Client: The target is a flavoprotein from Tsukamurella: MSRPTLYLIGCASPPVLQMHEWVDRAQEAGWAACVILSEAAATWLTSDQLRHLEESTGHPVRSGPRSPFEPDPLPPAHAAVGVPVTFATLNKIATGVTDTIPVGKVCELAGSGLPVALVPRFHEANMTHPQLPLSMTALSTMGIRVAPTGDADDETFDREFDKALAWLRESL

The starting binder is a nanobody: EVQLQASGGGLVQAGGSLRLSCAASRSLSSFLTIGWYRQAPGKQRELVASINKHGPTHYPDSVKGRFAISRDNAENTVYLQMNSLKPEDTAVYYCNTLDRDLQLFWGQGTQVTVSS

Co-folded model of the target and the binder:
Amino acid sequence: MSRPTLYLIGCASPPVLQMHEWVDRAQEAGWAACVILSEAAATWLTSDQLRHLEESTGHPVRSGPRSPFEPDPLPPAHAAVGVPVTFATLNKIATGVTDTIPVGKVCELAGSGLPVALVPRFHEANMTHPQLPLSMTALSTMGIRVAPTGDADDETFDREFDKALAWLRESL
Amino acid sequence: EVQLQASGGGLVQAGGSLRLSCAASRSLSSFLTIGWYRQAPGKQRELVASINKHGPTHYPDSVKGRFAISRDNAENTVYLQMNSLKPEDTAVYYCNTLDRDLQLFWGQGTQVTVSS
């Protein structure tokens, strides 16, 4: 059987600058990777970095709205991982505010019963925001795994990404 | 694992008061936020009070001025004082905690029933 398709969804937080590494790890773990970036995250990568991601995956990087007259250039996903997701994106997923491509794709895949994991990175001041417990409750109800990475260091973030990949595979 | 034990629910007439307690098996200082939530039949669970580790509290407009959250670190207990109760406050009330590893712990619910 062909390799299952994994959407790697990156938002505007520093680990998105390492998207090539997340892609490499996912492909080494047996996934056919596709990259989706928030519009903000896409502005942080150079044209060469975006081209490298497209060459590495064999698919275009999606970062903006698609023309309603053109087909989705990405194959259907079997799973998704948000790496990284921002506090804003996490809360929008939890509340169903699907006003960006990353949020829309996560909500569609979770609503279809497909495995979704999120690896967040956000400022430590957001760790005590009163919305966070509500969002974590909603995400749990949706069956979405959220890694314990909020304000964690890079080494913890890396390890939790690998754990998220393993969880997604076990959930297929 | 964290155990949370909520108590203090019951039947009360409109205009009355109740005080809910939530005893934690771990020091309250280990949590980022502690909150009280409620869920009425057929409705989504909603926040009614939260307190973060630095002290600030938050209340939705529906209970602001009537409900007060407080904590007793020595007893590892969080309280919800509910005054001026209305029939629409009828719900199962839950306490929860969130730690810095984003682990969310829920207590069992305690029923609050406000009769007209």

Where do they meet?

Consultant: The site runs along the target's M127 to T137, partly helix and partly loop, with P120, F122 and the V146 to D151 loop alongside. Numbering is sequential along each chain, not by an antibody scheme, so residues from 120 upward are always the target's. All the structures, and every gain, loss or tie, are computed rather than measured.

Client: The binder's T33, in CDR1, rests against the target's T128. Would T33Q be preferred over the starting design?

Consultant: Yes, it is predicted to bind better, and becomes the current lead. Q33 keeps T128, reaches P133, and hydrogen bonds to the backbone of M127 and H129. The longer side chain probably brings its amide to backbone groups that threonine cannot reach.

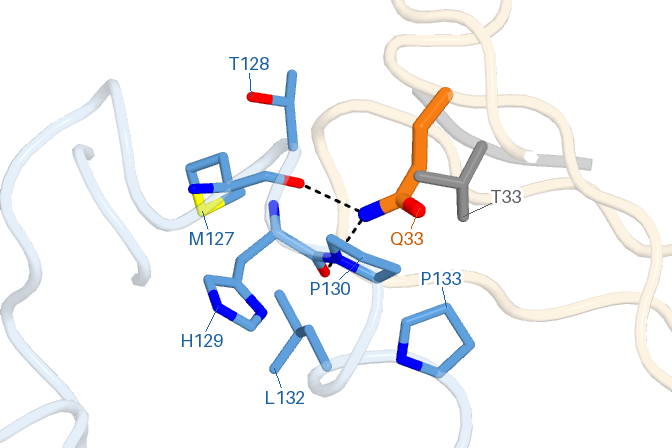
T33Q near the target's M127, T128, H129 and P133, with the old side chain gray, the new one orange and target residues blue. Here and below, any dashes link polar atoms that lie close in one sampled model; the description keeps to bonds found in a majority of the models.

Client: In CDR3, L98 touches the target's L132, while L104 touches P133 and T137. What is the impact of L98V and L104F together?

Consultant: Predicted binding strength falls sharply, and no reliable pose emerges. Valine may fall short of L132, or phenylalanine may crowd the helix, but neither change can be blamed individually.

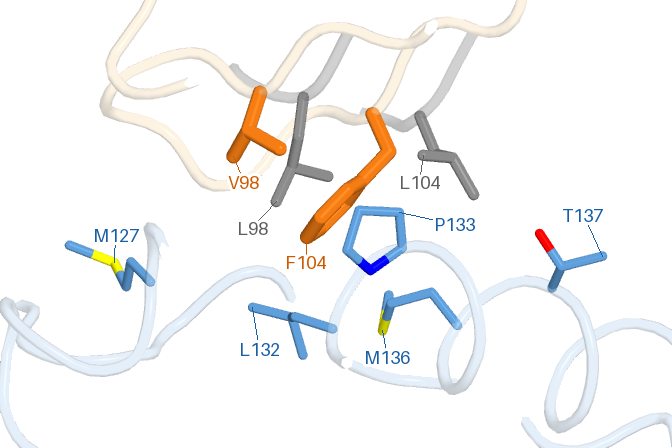
L98V and L104F near the target's L132, P133 and T137.

Client: Does L104V alone, replacing that leucine against P133 and T137, strengthen the hold?

Consultant: Yes, the predicted gain is large, and this becomes the current lead. V104 sits against P133 and M136, while the binder's L98 picks up P133 and L102 picks up L132. The compact side chain seems to let its neighbors settle closer.

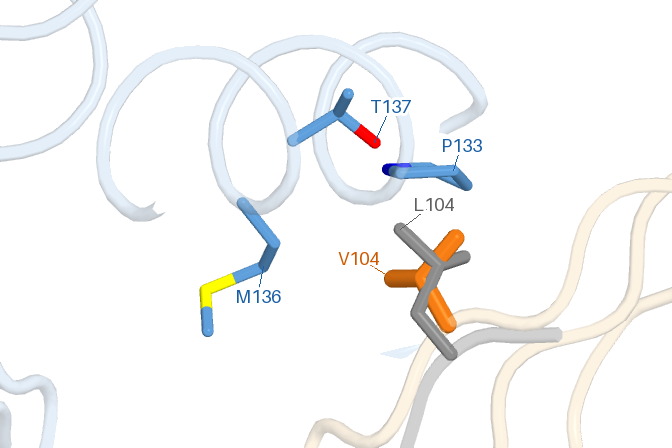
L104V near the target's P133, M136 and T137.

Client: L32 in CDR1 touches the target's M127, and S50 in CDR2 grazes P130. Would a variant with L32V and S50N be preferred?

Consultant: Yes, it is expected to bind better, so both changes join the current lead. V32 retains M127, N50 only brushes T128 and P130, and the binder's D101 now meets P148. These small shifts do not reveal which change helps.

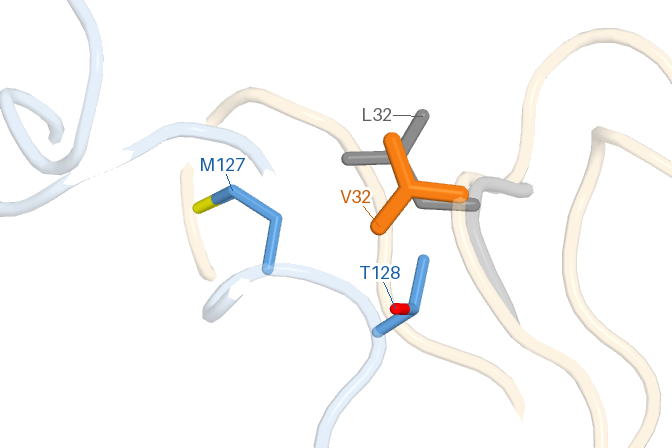
L32V near the target's M127 and T128.

Client: What does N50D do, given N50's light contact with T128 and P130?

Consultant: Computed binding strength drops steeply. D50 brushes the same residues, but Q33 trades its backbone hydrogen bond with M127 for one with T128, L98 loses P133, and L102 loses L132. A charge at the interface may be costly to shield from water, though the local contacts do not explain so large a loss.

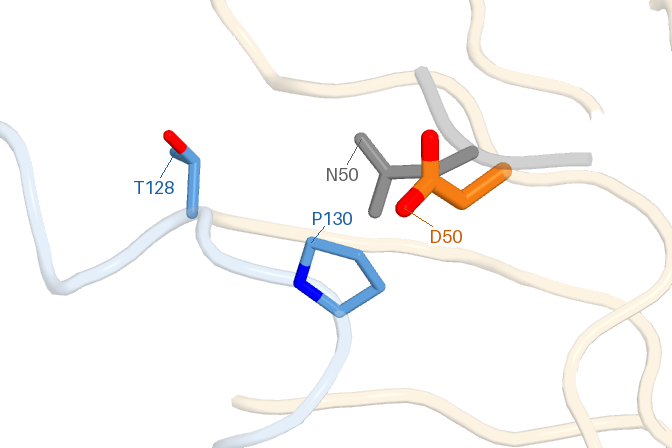
N50D near the target's T128 and P130.

Client: L98 now lies against both L132 and P133. Does L98I strengthen binding?

Consultant: No, modelled binding gets weaker. I98 keeps L132 but misses P133, and D101 leaves P148. Isoleucine is just as large and hydrophobic but branches nearer the backbone, so shape probably matters here.

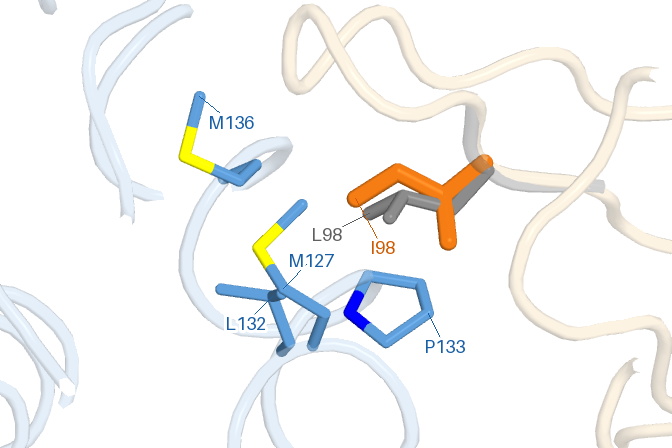
L98I near the target's L132 and P133.

Client: D99, in CDR3, hardly reaches the target's M127. Would D99N be preferred over the current lead?

Consultant: No, neither is predicted to bind better, so D99 stays. N99 is equally marginal, suggesting that the charge does little for the interface.

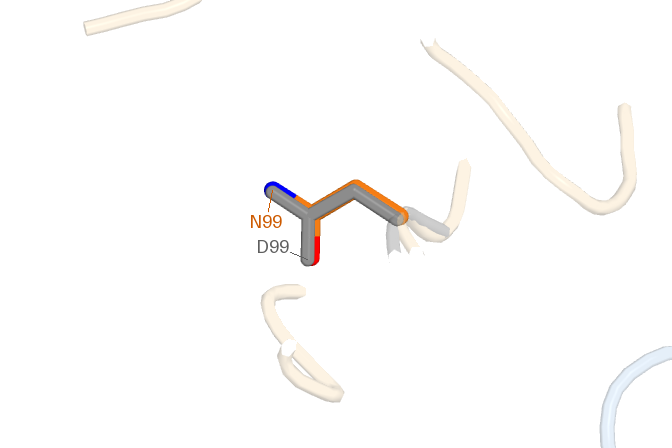
D99N, with no target residue close enough to be drawn.

Client: What about D99G, which removes that side chain and its faint contact with M127?

Consultant: Predicted binding strength is essentially unaffected. G99 still just skims M127, and although D101 loses P148, that contact appears dispensable.

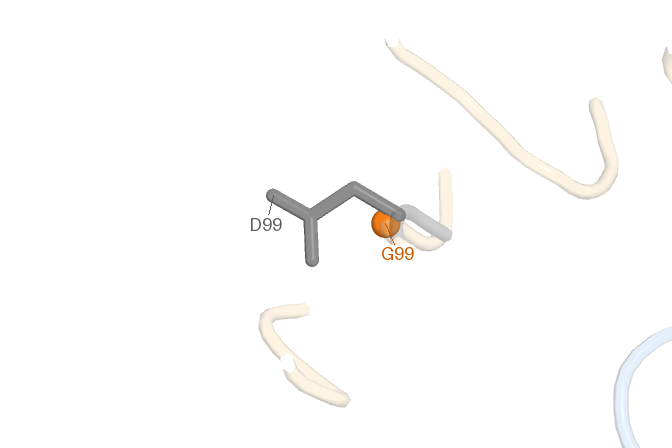
D99G, with no target residue near enough to show.

Client: Does L98D, at the leucine covering L132 and P133, tighten the hold?

Consultant: No, binding is predicted to be much weaker, and the variant has no dependable pose. A short, charged side chain probably gives up the hydrophobic packing and finds nothing on leucine or proline to replace the water around it.

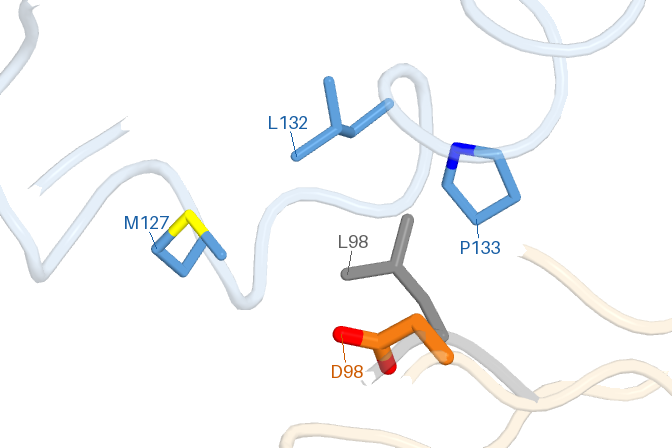
L98D laid onto the earlier design's pose, near the target's M127, L132 and P133.

Client: L102, in CDR3, nestles against the target's M127, L132 and M136. Would L102E be preferred?

Consultant: No, the current lead is expected to bind far better. E102 touches M127 and P148 and hydrogen bonds to the backbone of G150, but gives up L132 and M136 and lies near the negatively charged D151. Lost packing and charge repulsion likely outweigh the new bond.

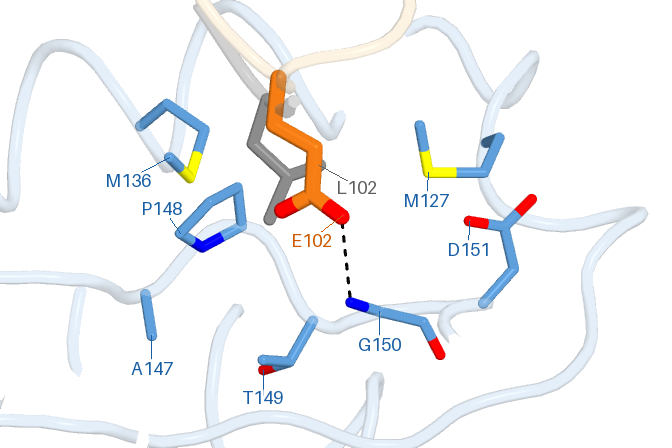
L102E near the target's M127, M136, P148, G150 and D151.

Client: V104 sits on P133 and M136. What is the impact of V104L, restoring the original residue?

Consultant: Computed binding strength decreases. L104 keeps both partners and adds T137, yet L98 loses P133 and L102 loses L132. This mirrors L104V and suggests that extra bulk here costs the neighbors their fit.

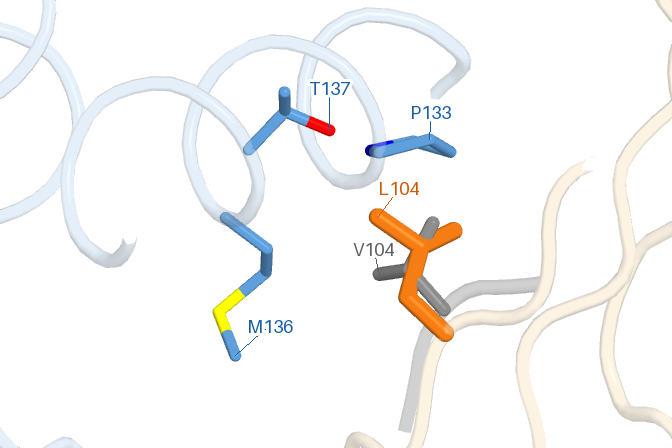
V104L near the target's P133, M136 and T137.

Client: Q33 bonds to the backbone of M127 and H129 and touches T128 and P133. Does Q33S strengthen binding?

Consultant: No, predicted binding weakens. S33 touches only T128, and again L98 loses P133 and L102 loses L132. Like threonine, serine is polar but apparently too short to reach the backbone.

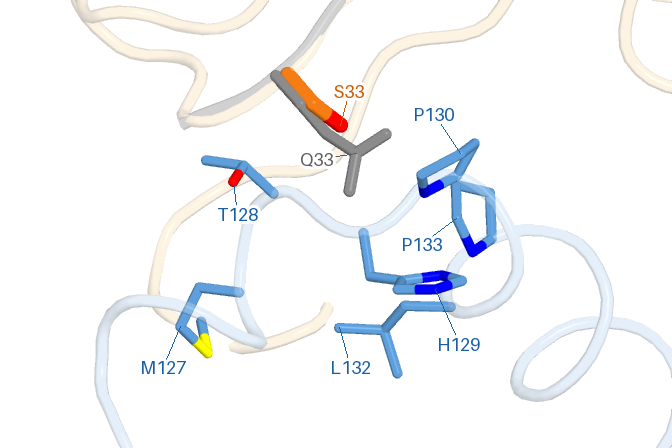
Q33S near the target's M127, T128, H129 and P133.

Client: Would V104A be preferred, trimming the side chain that meets P133 and M136?

Consultant: No, the current lead is predicted to bind better. A104 keeps P133 but loses M136. Valine seems large enough to fill this space without the crowding that leucine brings.

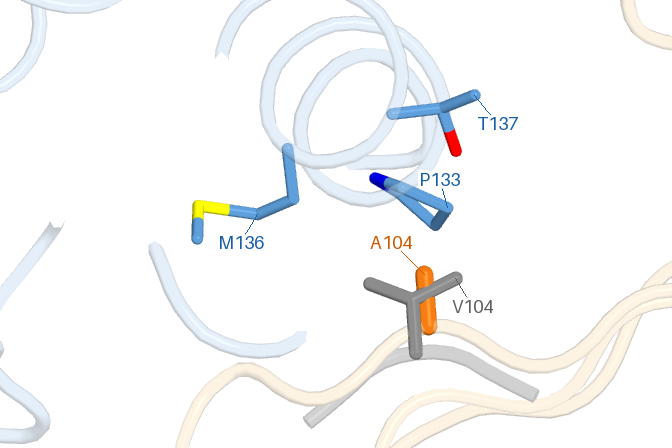
V104A near the target's P133, M136 and T137.

Client: What is the effect of D99E, lengthening the acid that grazes M127?

Consultant: Modelled binding strength stays about level. E99 still scarcely meets M127, and D101 loses P148 at no evident cost. Position 99 probably lies too far from the target to matter much.

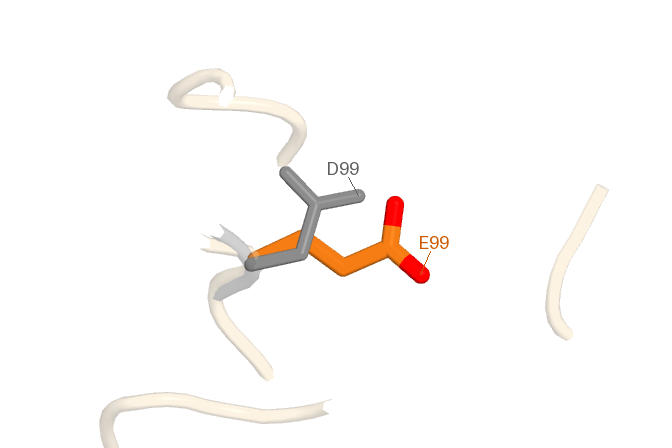
D99E, with no target residue within drawing range.

Client: Does L102F, replacing the leucine among M127, L132 and M136, strengthen the hold?

Consultant: No, binding is expected to weaken. F102 keeps M127 and M136 and reaches F122, V146 and P148, but it gives up L132, while L98 loses P133. The ring spreads more widely, apparently at the expense of the fit around L132 and P133.

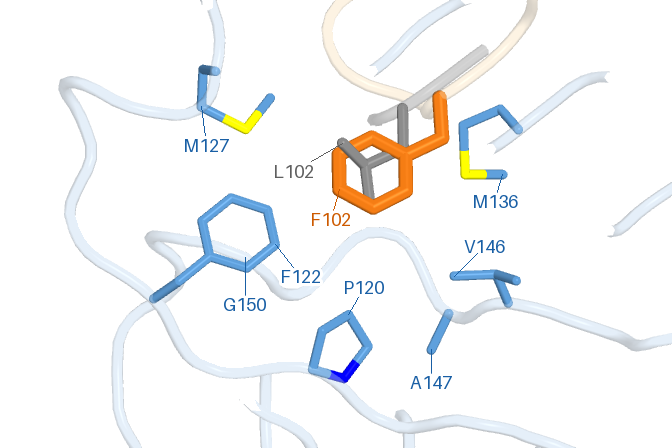
L102F near the target's F122, M127, M136 and V146.

Client: V32 leans on the target's M127. Would V32G be preferred?

Consultant: No, the current lead is predicted to bind much better. G32 loses M127 and only skims T128. Removing the side chain probably uncovers the methionine, and glycine may also loosen CDR1 next to Q33.

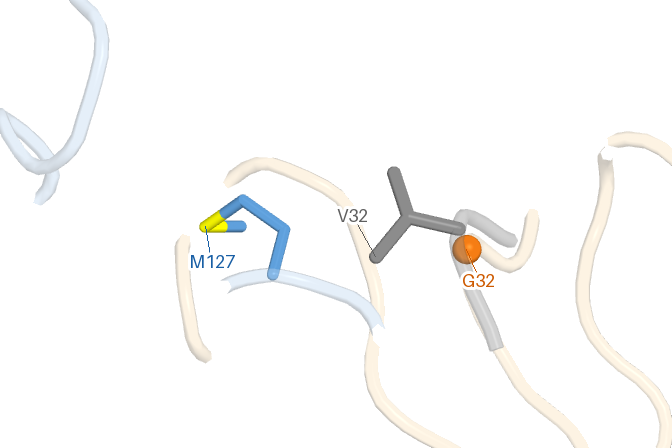
V32G near the target's M127.

Client: Which design comes out best overall?

Consultant: The one carrying L32V, T33Q, S50N and L104V. It is predicted to bind far better than the starting design, with a confidently modelled interface.

Its sequence is: EVQLQASGGGLVQAGGSLRLSCAASRSLSSFVQIGWYRQAPGKQRELVANINKHGPTHYPDSVKGRFAISRDNAENTVYLQMNSLKPEDTAVYYCNTLDRDLQVFWGQGTQVTVSS

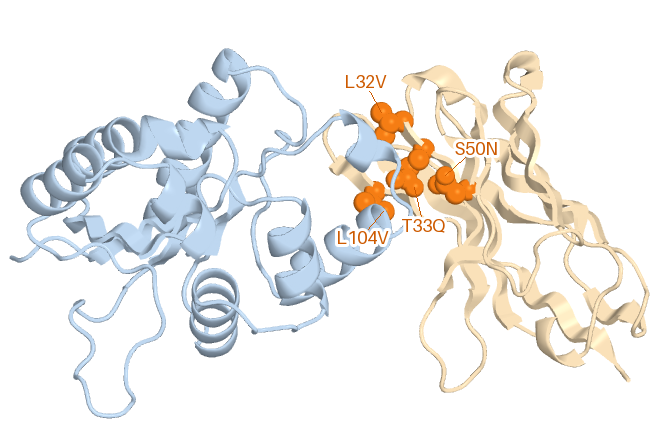
The whole final complex, with the target pale blue, the binder pale orange and side chains that differ from the start as orange spheres.

Client: So what does this target want from a binder?

Consultant: The predictions favor well-fitted aliphatic side chains over the target's M127, L132, P133 and M136. That means leucine at binder positions 98 and 102, valine at 104, and a hydrophobic residue such as valine at 32. At 33 they favor glutamine, long enough to hydrogen bond with the backbone of M127 and H129.

Around that core, the binder's R100 forms a salt bridge with D151, and framework residues Y37, R45 and W106 cover L134, though none of these is varied. Position 99 tolerates each substitution tried.

The predictions argue against acidic residues at 50, 98 and 102, glycine at 32, and short polar side chains at 33. They also disfavor isoleucine at 98, phenylalanine at 102, and either leucine or alanine at 104. Reaching more of the target does not appear to pay when it disturbs the packing on L132 and P133.